Nanobody substitutions against a Roseobacteraceae DUF1127 protein

The target was a DUF1127 domain-containing protein from Roseobacteraceae, and the sequence used may be just one domain of it.

Target sequence: MAHALSNTSIGFGPNSSVSKLVTAFKTARARRAIFAQTYSELASLNDRELADIGVARSNIRAIAKKHAESAL

The site was mostly helical, with short loop stretches, and mixed hydrophobic side chains with charged and polar ones. The binder was a 122-residue nanobody, numbered here sequentially rather than by an antibody scheme.

Starting nanobody: QVQLQESGGGLVQAGGSLRLSCAAAGRTDSISRIGWFRQAPGKEREFVGTMFWSTGFMYYADSVKGRFIISRDNAKNTVYLQMNSLKPEDTAVYYCAAVIRRPGSSDSERYWGQGTQVTVSS

Co-folded model of the target and the binder:
Amino acid sequence: MAHALSNTSIGFGPNSSVSKLVTAFKTARARRAIFAQTYSELASLNDRELADIGVARSNIRAIAKKHAESAL
Amino acid sequence: QVQLQESGGGLVQAGGSLRLSCAAAGRTDSISRIGWFRQAPGKEREFVGTMFWSTGFMYYADSVKGRFIISRDNAKNTVYLQMNSLKPEDTAVYYCAAVIRRPGSSDSERYWGQGTQVTVSS
């Protein structure tokens, strides 16, 4: 016969305050990396290529920021 | 040196969905992005959406944003356009285009498929 025991860990479980802070930090760092990569991709396009996709060069930063905020 | 083949077009009623495929063959290792364009009768070809290859970043025309979704399968050589909530004004020939940028070159080359017809009836 198996014993079913349940223990709740405080401070180190999957939903602990420490775990939530670590997850928030990792998420913020990942968003920053996504922004940099998206910005670099769009900034490398010449004016004809930007026109092909309907993007003004002045809007590249805003587009990259919006993408980074929604990607995670 | 890249061949593109669209498929999946057809007749669909307004509010319906279709999924287009764009299969790329040949020298696919230098693809920078694959995108979708469309041309309605009597109109100029217009941008629909694109996926940047290395990052997966996707950008859409405002007219299709929220209704059309670009995706790629794990084999990396096929891009899809999922078209939802279709409207009669989405009726057009849909083309995929691949942009190739070789290392060390400032130039890019664009390759087009032959197109697939999408007709949305009211």

All structures and effects on binding came from computer predictions, and none was measured. In the starting model, CDR2 lay against the target from Q37 to L45 and at V55, I63 and H67. CDR1 and CDR3 reached the target's acidic E49, CDR3 also reached D52, and framework F47 rested on target I53. Each mutant was made from the current lead, the best design up to that point, and compared with it.

The first mutant combined S106T and R110D in CDR3. S106 had made no lasting contact, while R110 had formed a salt bridge with target D52. Against the starting design, predicted binding was better, and both substitutions were carried forward. D110 paired with target R48, despite lying near the like-charged D52. The backbone of T106 hydrogen-bonded to target N46, and binder S108 gained a hydrogen bond to R48. A better fit of the loop around N46 and R48 may explain the gain, though neither substitution was tested alone.

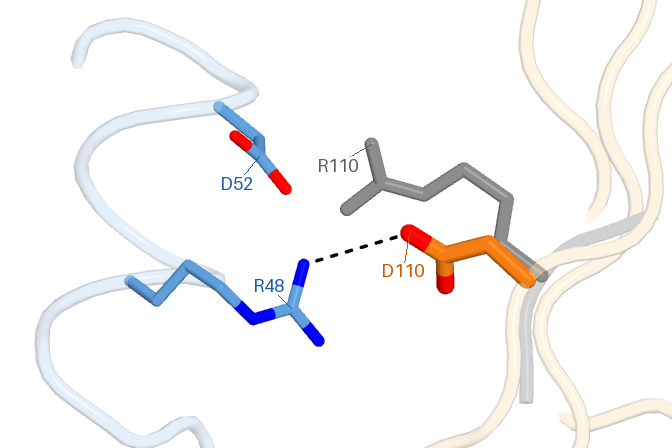
R110D beside target R48 and D52, with the old side chain in gray, the new one in orange and target residues in blue. Only one of the repeated predictions is pictured each time, with dashes for its possible hydrogen bonds; the text goes by what most predictions agree on, which may be fewer bonds.

T50L enlarged a CDR2 residue that had only grazed target I53. With it in place, the nanobody was expected to bind far worse. L50 packed against I53, and binder R33 gained contact with target L45. These added contacts did not explain the drop, although a larger side chain may have crowded the interface.

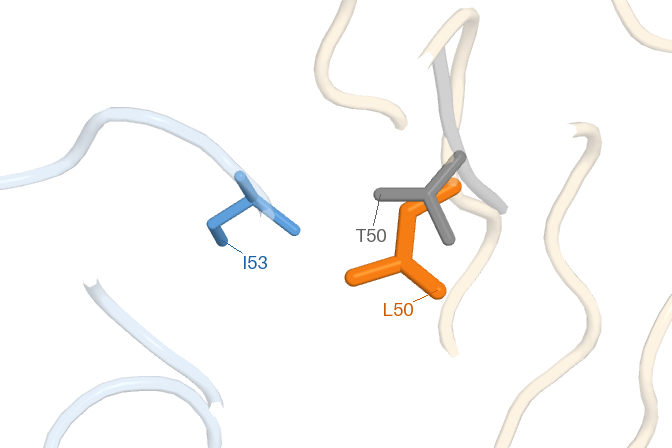
T50L with target I53.

Y59H, R101F and D107K came together. Y59 had packed against target V55 and I63, and R101 had bonded to target E49 and the S44 backbone. D107 had held target N46 and R48. The target was predicted to be engaged far more weakly than by the current lead. H59 kept V55 and hydrogen-bonded to the I53 backbone but lost I63, while F101 and K107 found no stable partners. Removing complementary charges from CDR3 probably hurt, though the cost could not be divided among the substitutions.

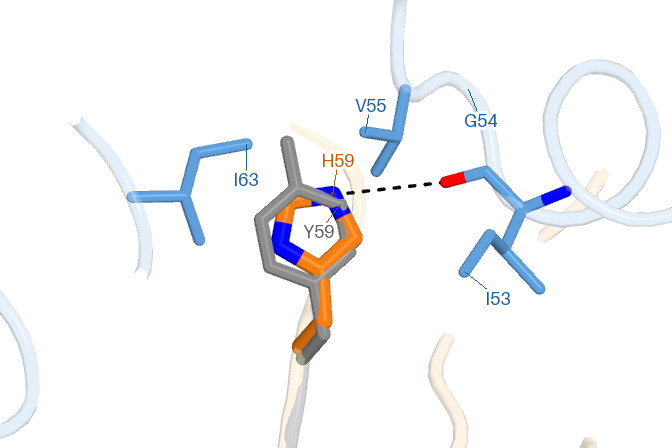
Y59H with target I53, G54, V55 and I63.

D110T replaced the aspartate that paired with target R48 and sat near target D52. Predicted binding was about the same, and the current lead kept D110. Threonine made no persistent contact. Losing an attraction and a repulsion together may have cancelled out, so this salt bridge appeared dispensable.

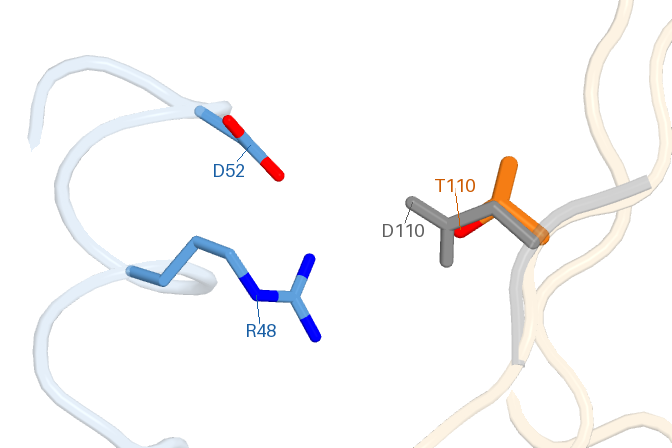
D110T with target R48 and D52.

Y59F removed only the hydroxyl from the ring lying on target V55 and I63. This mutant was computed to bind far worse. F59 retained that packing and also reached target I53, so the contacts offered no explanation. The hydroxyl seemed to matter, perhaps by suiting a partly polar edge of the patch.

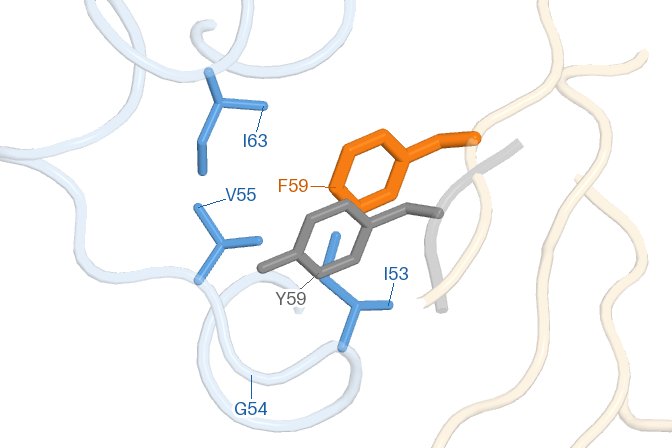
Y59F with target I53, G54, V55 and I63.

T55D changed a CDR2 threonine that had packed against target E41 and hydrogen-bonded to it. In the model, the target was engaged better, and the mutant became the current lead. D55 packed against target Q37 but placed a negative charge near E41. Trading a hydrogen bond for a likely repulsion would normally be unfavorable, and the contacts did not account for the gain.

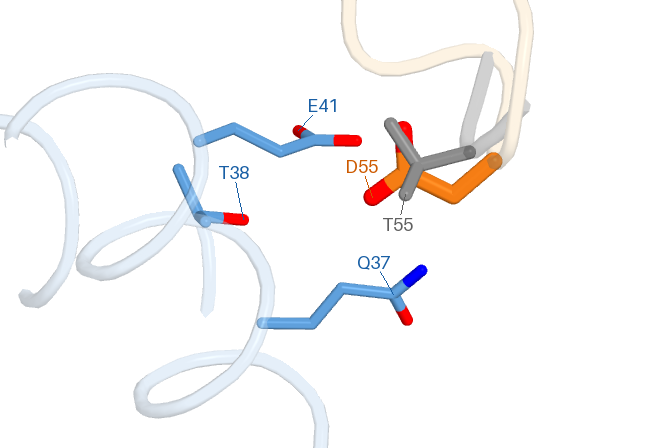
T55D with target Q37, T38 and E41.

The next mutant carried T50H and D55Y, at the residue brushing target I53 and the one lying on target Q37. Relative to the current lead, its predicted binding was far worse. H50 packed on I53, and Y55 spread over target Q37, T38 and E41, hydrogen-bonding to T38 and the I34 backbone. Meanwhile, binder D107 lost its bonds to N46 and R48. The larger side chains may have shifted the nanobody at the expense of CDR3.

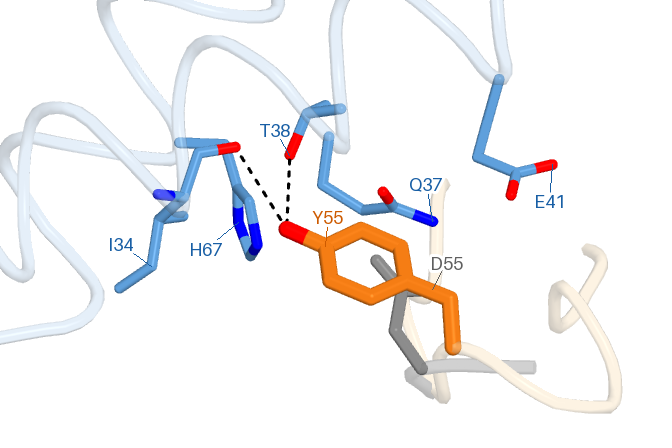
D55Y with target I34, Q37, T38, E41 and H67.

Y59L and T106E replaced the tyrosine on target V55 and I63 and the threonine whose backbone bonded to target N46. With both in place, the nanobody was expected to bind worse. L59 only skimmed the hydrophobic patch, E106 made no lasting contact, and binder D107 lost its salt bridge to R48. Leucine probably covered the patch less well than tyrosine, although T106E could also have contributed.

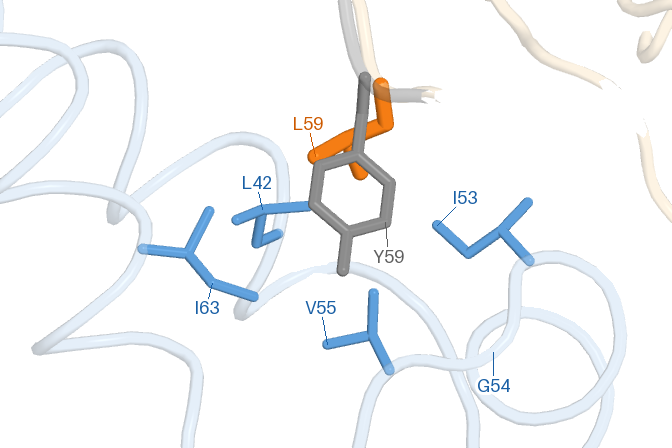
Y59L with target L42, I53, G54, V55 and I63.

F57L shrank the ring that packed against target T38, L42 and H67, and D110R restored the original arginine in place of the aspartate paired with target R48. Modelled engagement was far poorer than for the current lead, and no reliable binding arrangement emerged. Lost aromatic packing and a positive charge near R48 were both possible causes.

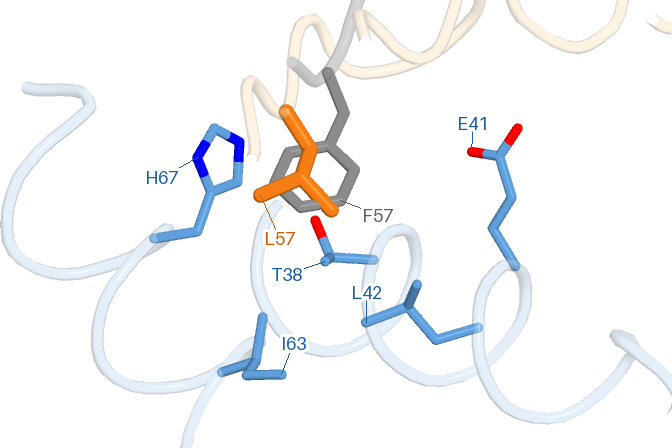
F57L with target T38, E41, L42, I63 and H67.

D55I put a branched hydrophobic residue where aspartate had touched target Q37 and lain near E41. The prediction was roughly equivalent, so D55 stayed. I55 packed against Q37 and E41, and binder F57 gained contact with target I63, but binder R101 lost its hydrogen bond to the S44 backbone. These gains and losses may have balanced.

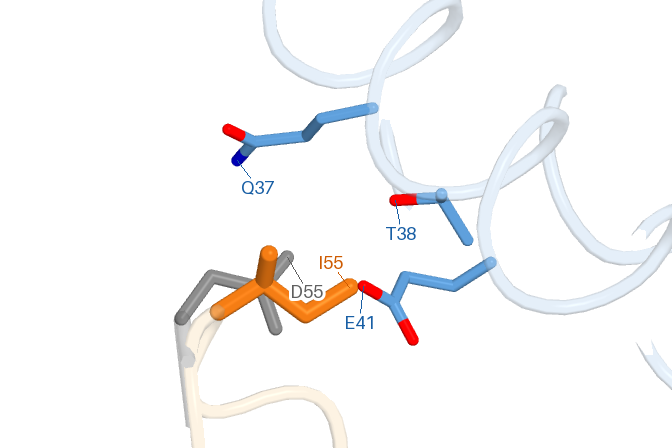
D55I with target Q37, T38 and E41.

R33Y, S54R and E109D were made together. R33 in CDR1 had formed a salt bridge with target E49, S54 had hydrogen-bonded to target E41, and E109 had no regular partner. The mutant was predicted to bind far worse and could not be placed on the target with confidence. Loss of the positive charge facing E49 was a plausible cause, but was not isolated.

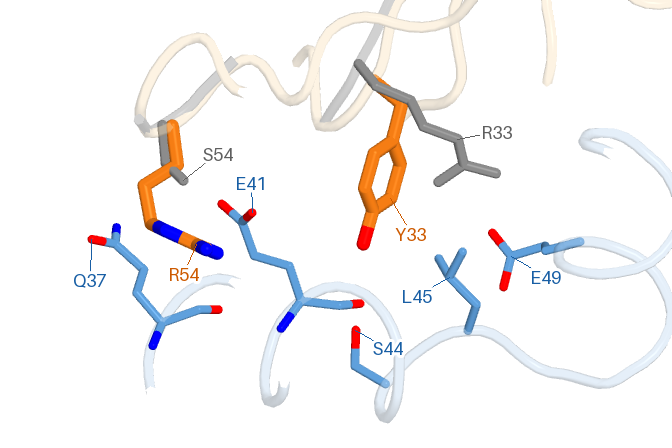
R33Y and S54R, laid onto the earlier design's pose, with target Q37, E41, S44, L45 and E49.

D55E lengthened the acid near target Q37 and E41, while S108D replaced a serine hydrogen-bonded to target R48 and E49. With this pair, computed engagement was far weaker, and the model gave no dependable complex. Each new carboxylate may have come too close to a target glutamate, E41 for E55 and E49 for D108.

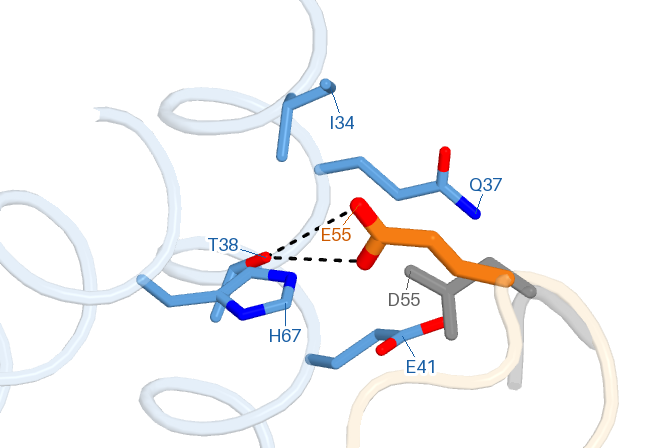
D55E with target I34, Q37, T38, E41 and H67.

S54G and D55Y removed the serine bonded to target E41 and the aspartate against target Q37. Predicted binding was worse than for the current lead. G54 made no stable contact, Y55 again spread along the helix from I34 to E41, and binder R101 lost its bond to the S44 backbone. The tyrosine's broad contact apparently did not make up for the lost hydrogen bonds.

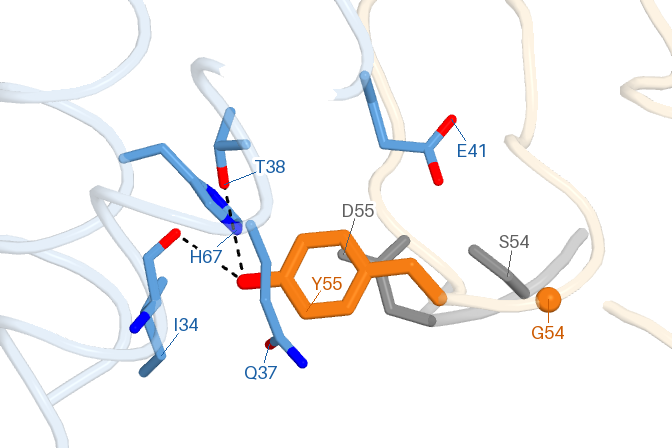
D55Y and S54G with target I34, Q37, T38, E41 and H67.

W53L, S54R and D55I changed consecutive CDR2 residues. W53 had no lasting target contact, S54 had hydrogen-bonded to target E41, and D55 had sat on target Q37, close to E41. This nanobody was expected to bind better and became the current lead. L53 still had no steady partner, R54 formed a salt bridge with E41, and I55 packed along Q37, T38 and E41. Offering E41 a positive neighbor in place of a negative one made chemical sense. D55I alone had been neutral, which pointed to R54, L53 or the combination. The result also suggested that R54 alone had not caused the earlier drop alongside R33Y and E109D.

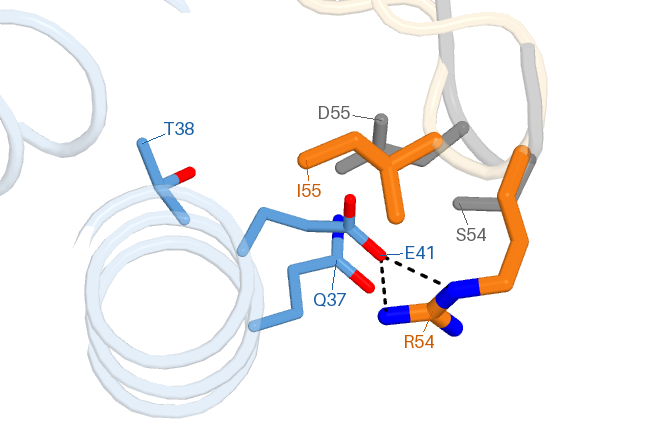
D55I and S54R with target Q37, T38 and E41.

I55H and D107W replaced the isoleucine on target Q37, T38 and E41 and the aspartate bonded to target N46 and R48. The target was predicted to be held less well than by the current lead. H55 lost T38, W107 found no steady partner, and binder R54 lost its salt bridge to E41. Weaker polar pairing in both loops probably contributed.

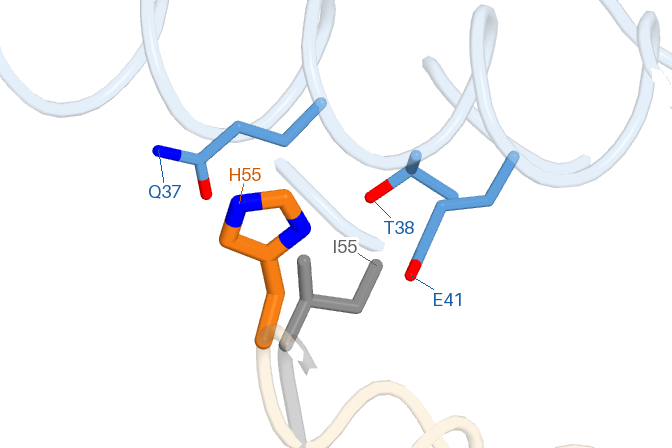
I55H with target Q37, T38 and E41.

R33F, F52Y and T106K altered the arginine paired with target E49, the ring packed against target E41, L42 and L45, and the threonine bonded through its backbone to target N46. Computed binding was far worse, with no trustworthy placement. The mutant may have suffered from losing a partner for E49, pushing a hydroxyl into hydrophobic packing, or adding a positive charge near target R48.

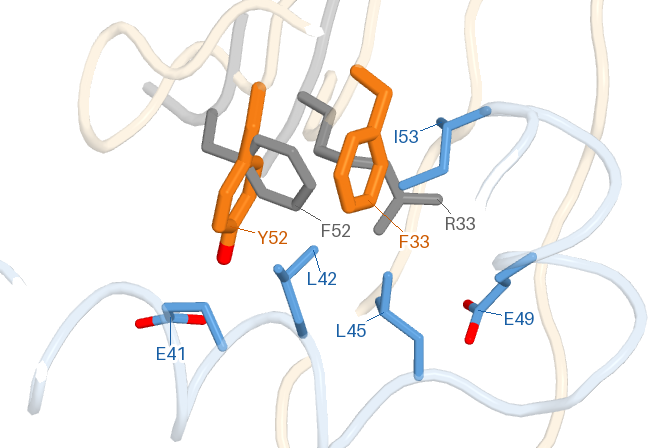
F52Y and R33F with target E41, L42, L45, E49 and I53.

Y59D put a short acid in place of the ring on target V55 and I63. With it, the nanobody was expected to bind far worse, and no credible complex was found. Aspartate probably could not cover these hydrophobic residues, and its charge would be costly to bury against them.

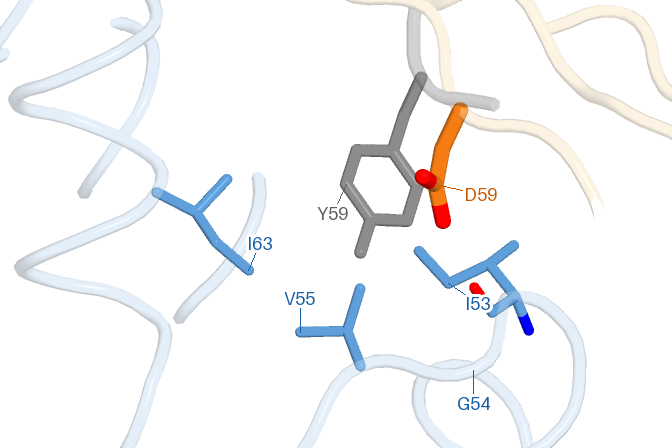
Y59D with target I53, G54, V55 and I63.

Another mutant combined I55M, Y59R and R101Y. I55 had packed along target Q37, T38 and E41, Y59 had covered target V55 and I63, and R101 had held target E49 and the S44 backbone. Modelled engagement was far weaker, and the binder's position was uncertain. Losing Y59 and R101 was the likelier cause, given earlier results, and the effect of methionine remained unknown.

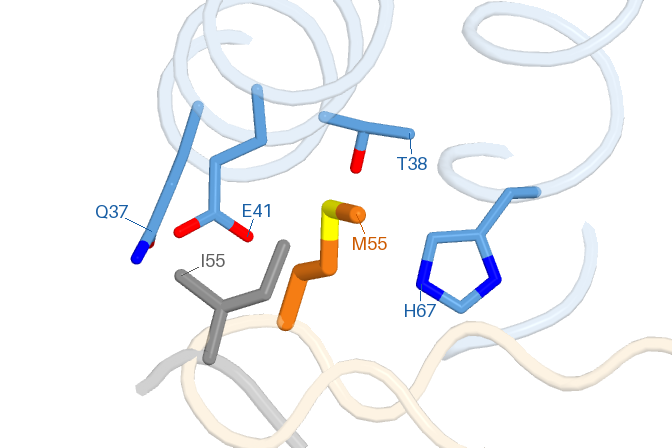
I55M with target Q37, T38, E41 and H67.

The best design overall was the lead formed by W53L, S54R and D55I. It differed from the start by W53L, S54R, T55I, S106T and R110D, was predicted to bind far better, and had a confidently modelled interface.

Final nanobody: QVQLQESGGGLVQAGGSLRLSCAAAGRTDSISRIGWFRQAPGKEREFVGTMFLRIGFMYYADSVKGRFIISRDNAKNTVYLQMNSLKPEDTAVYYCAAVIRRPGSTDSEDYWGQGTQVTVSS

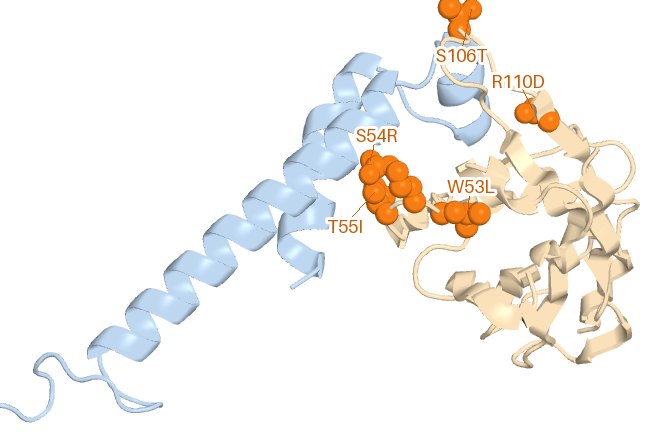
The whole final complex, with the target in pale blue, the binder in pale orange and side chains that differ from the start as orange spheres.

The predictions favored aromatic cover for the target's hydrophobic surface, with binder F47 on I53, F52 on L42 and L45, F57 on T38, L42 and H67, and Y59 on V55 and I63. The evidence was clearest for Y59, where even phenylalanine did far worse. Around this core they favored complementary polar groups: binder R33 and R101 for target E49, R54 for E41, D107 for N46 and R48, and a neutral S108 for R48 and E49. Support for these, and for F52 and F57, came from combined substitutions, while F47 was never varied. Binder position 55 accepted aspartate or isoleucine, and position 110 aspartate or threonine.

The changes to avoid, on these predictions, were replacing Y59, enlarging T50, removing the arginines facing target E49, and disrupting D107 or S108. Extra contact from bulky residues at binder positions 50 and 55 did not bring better predicted binding.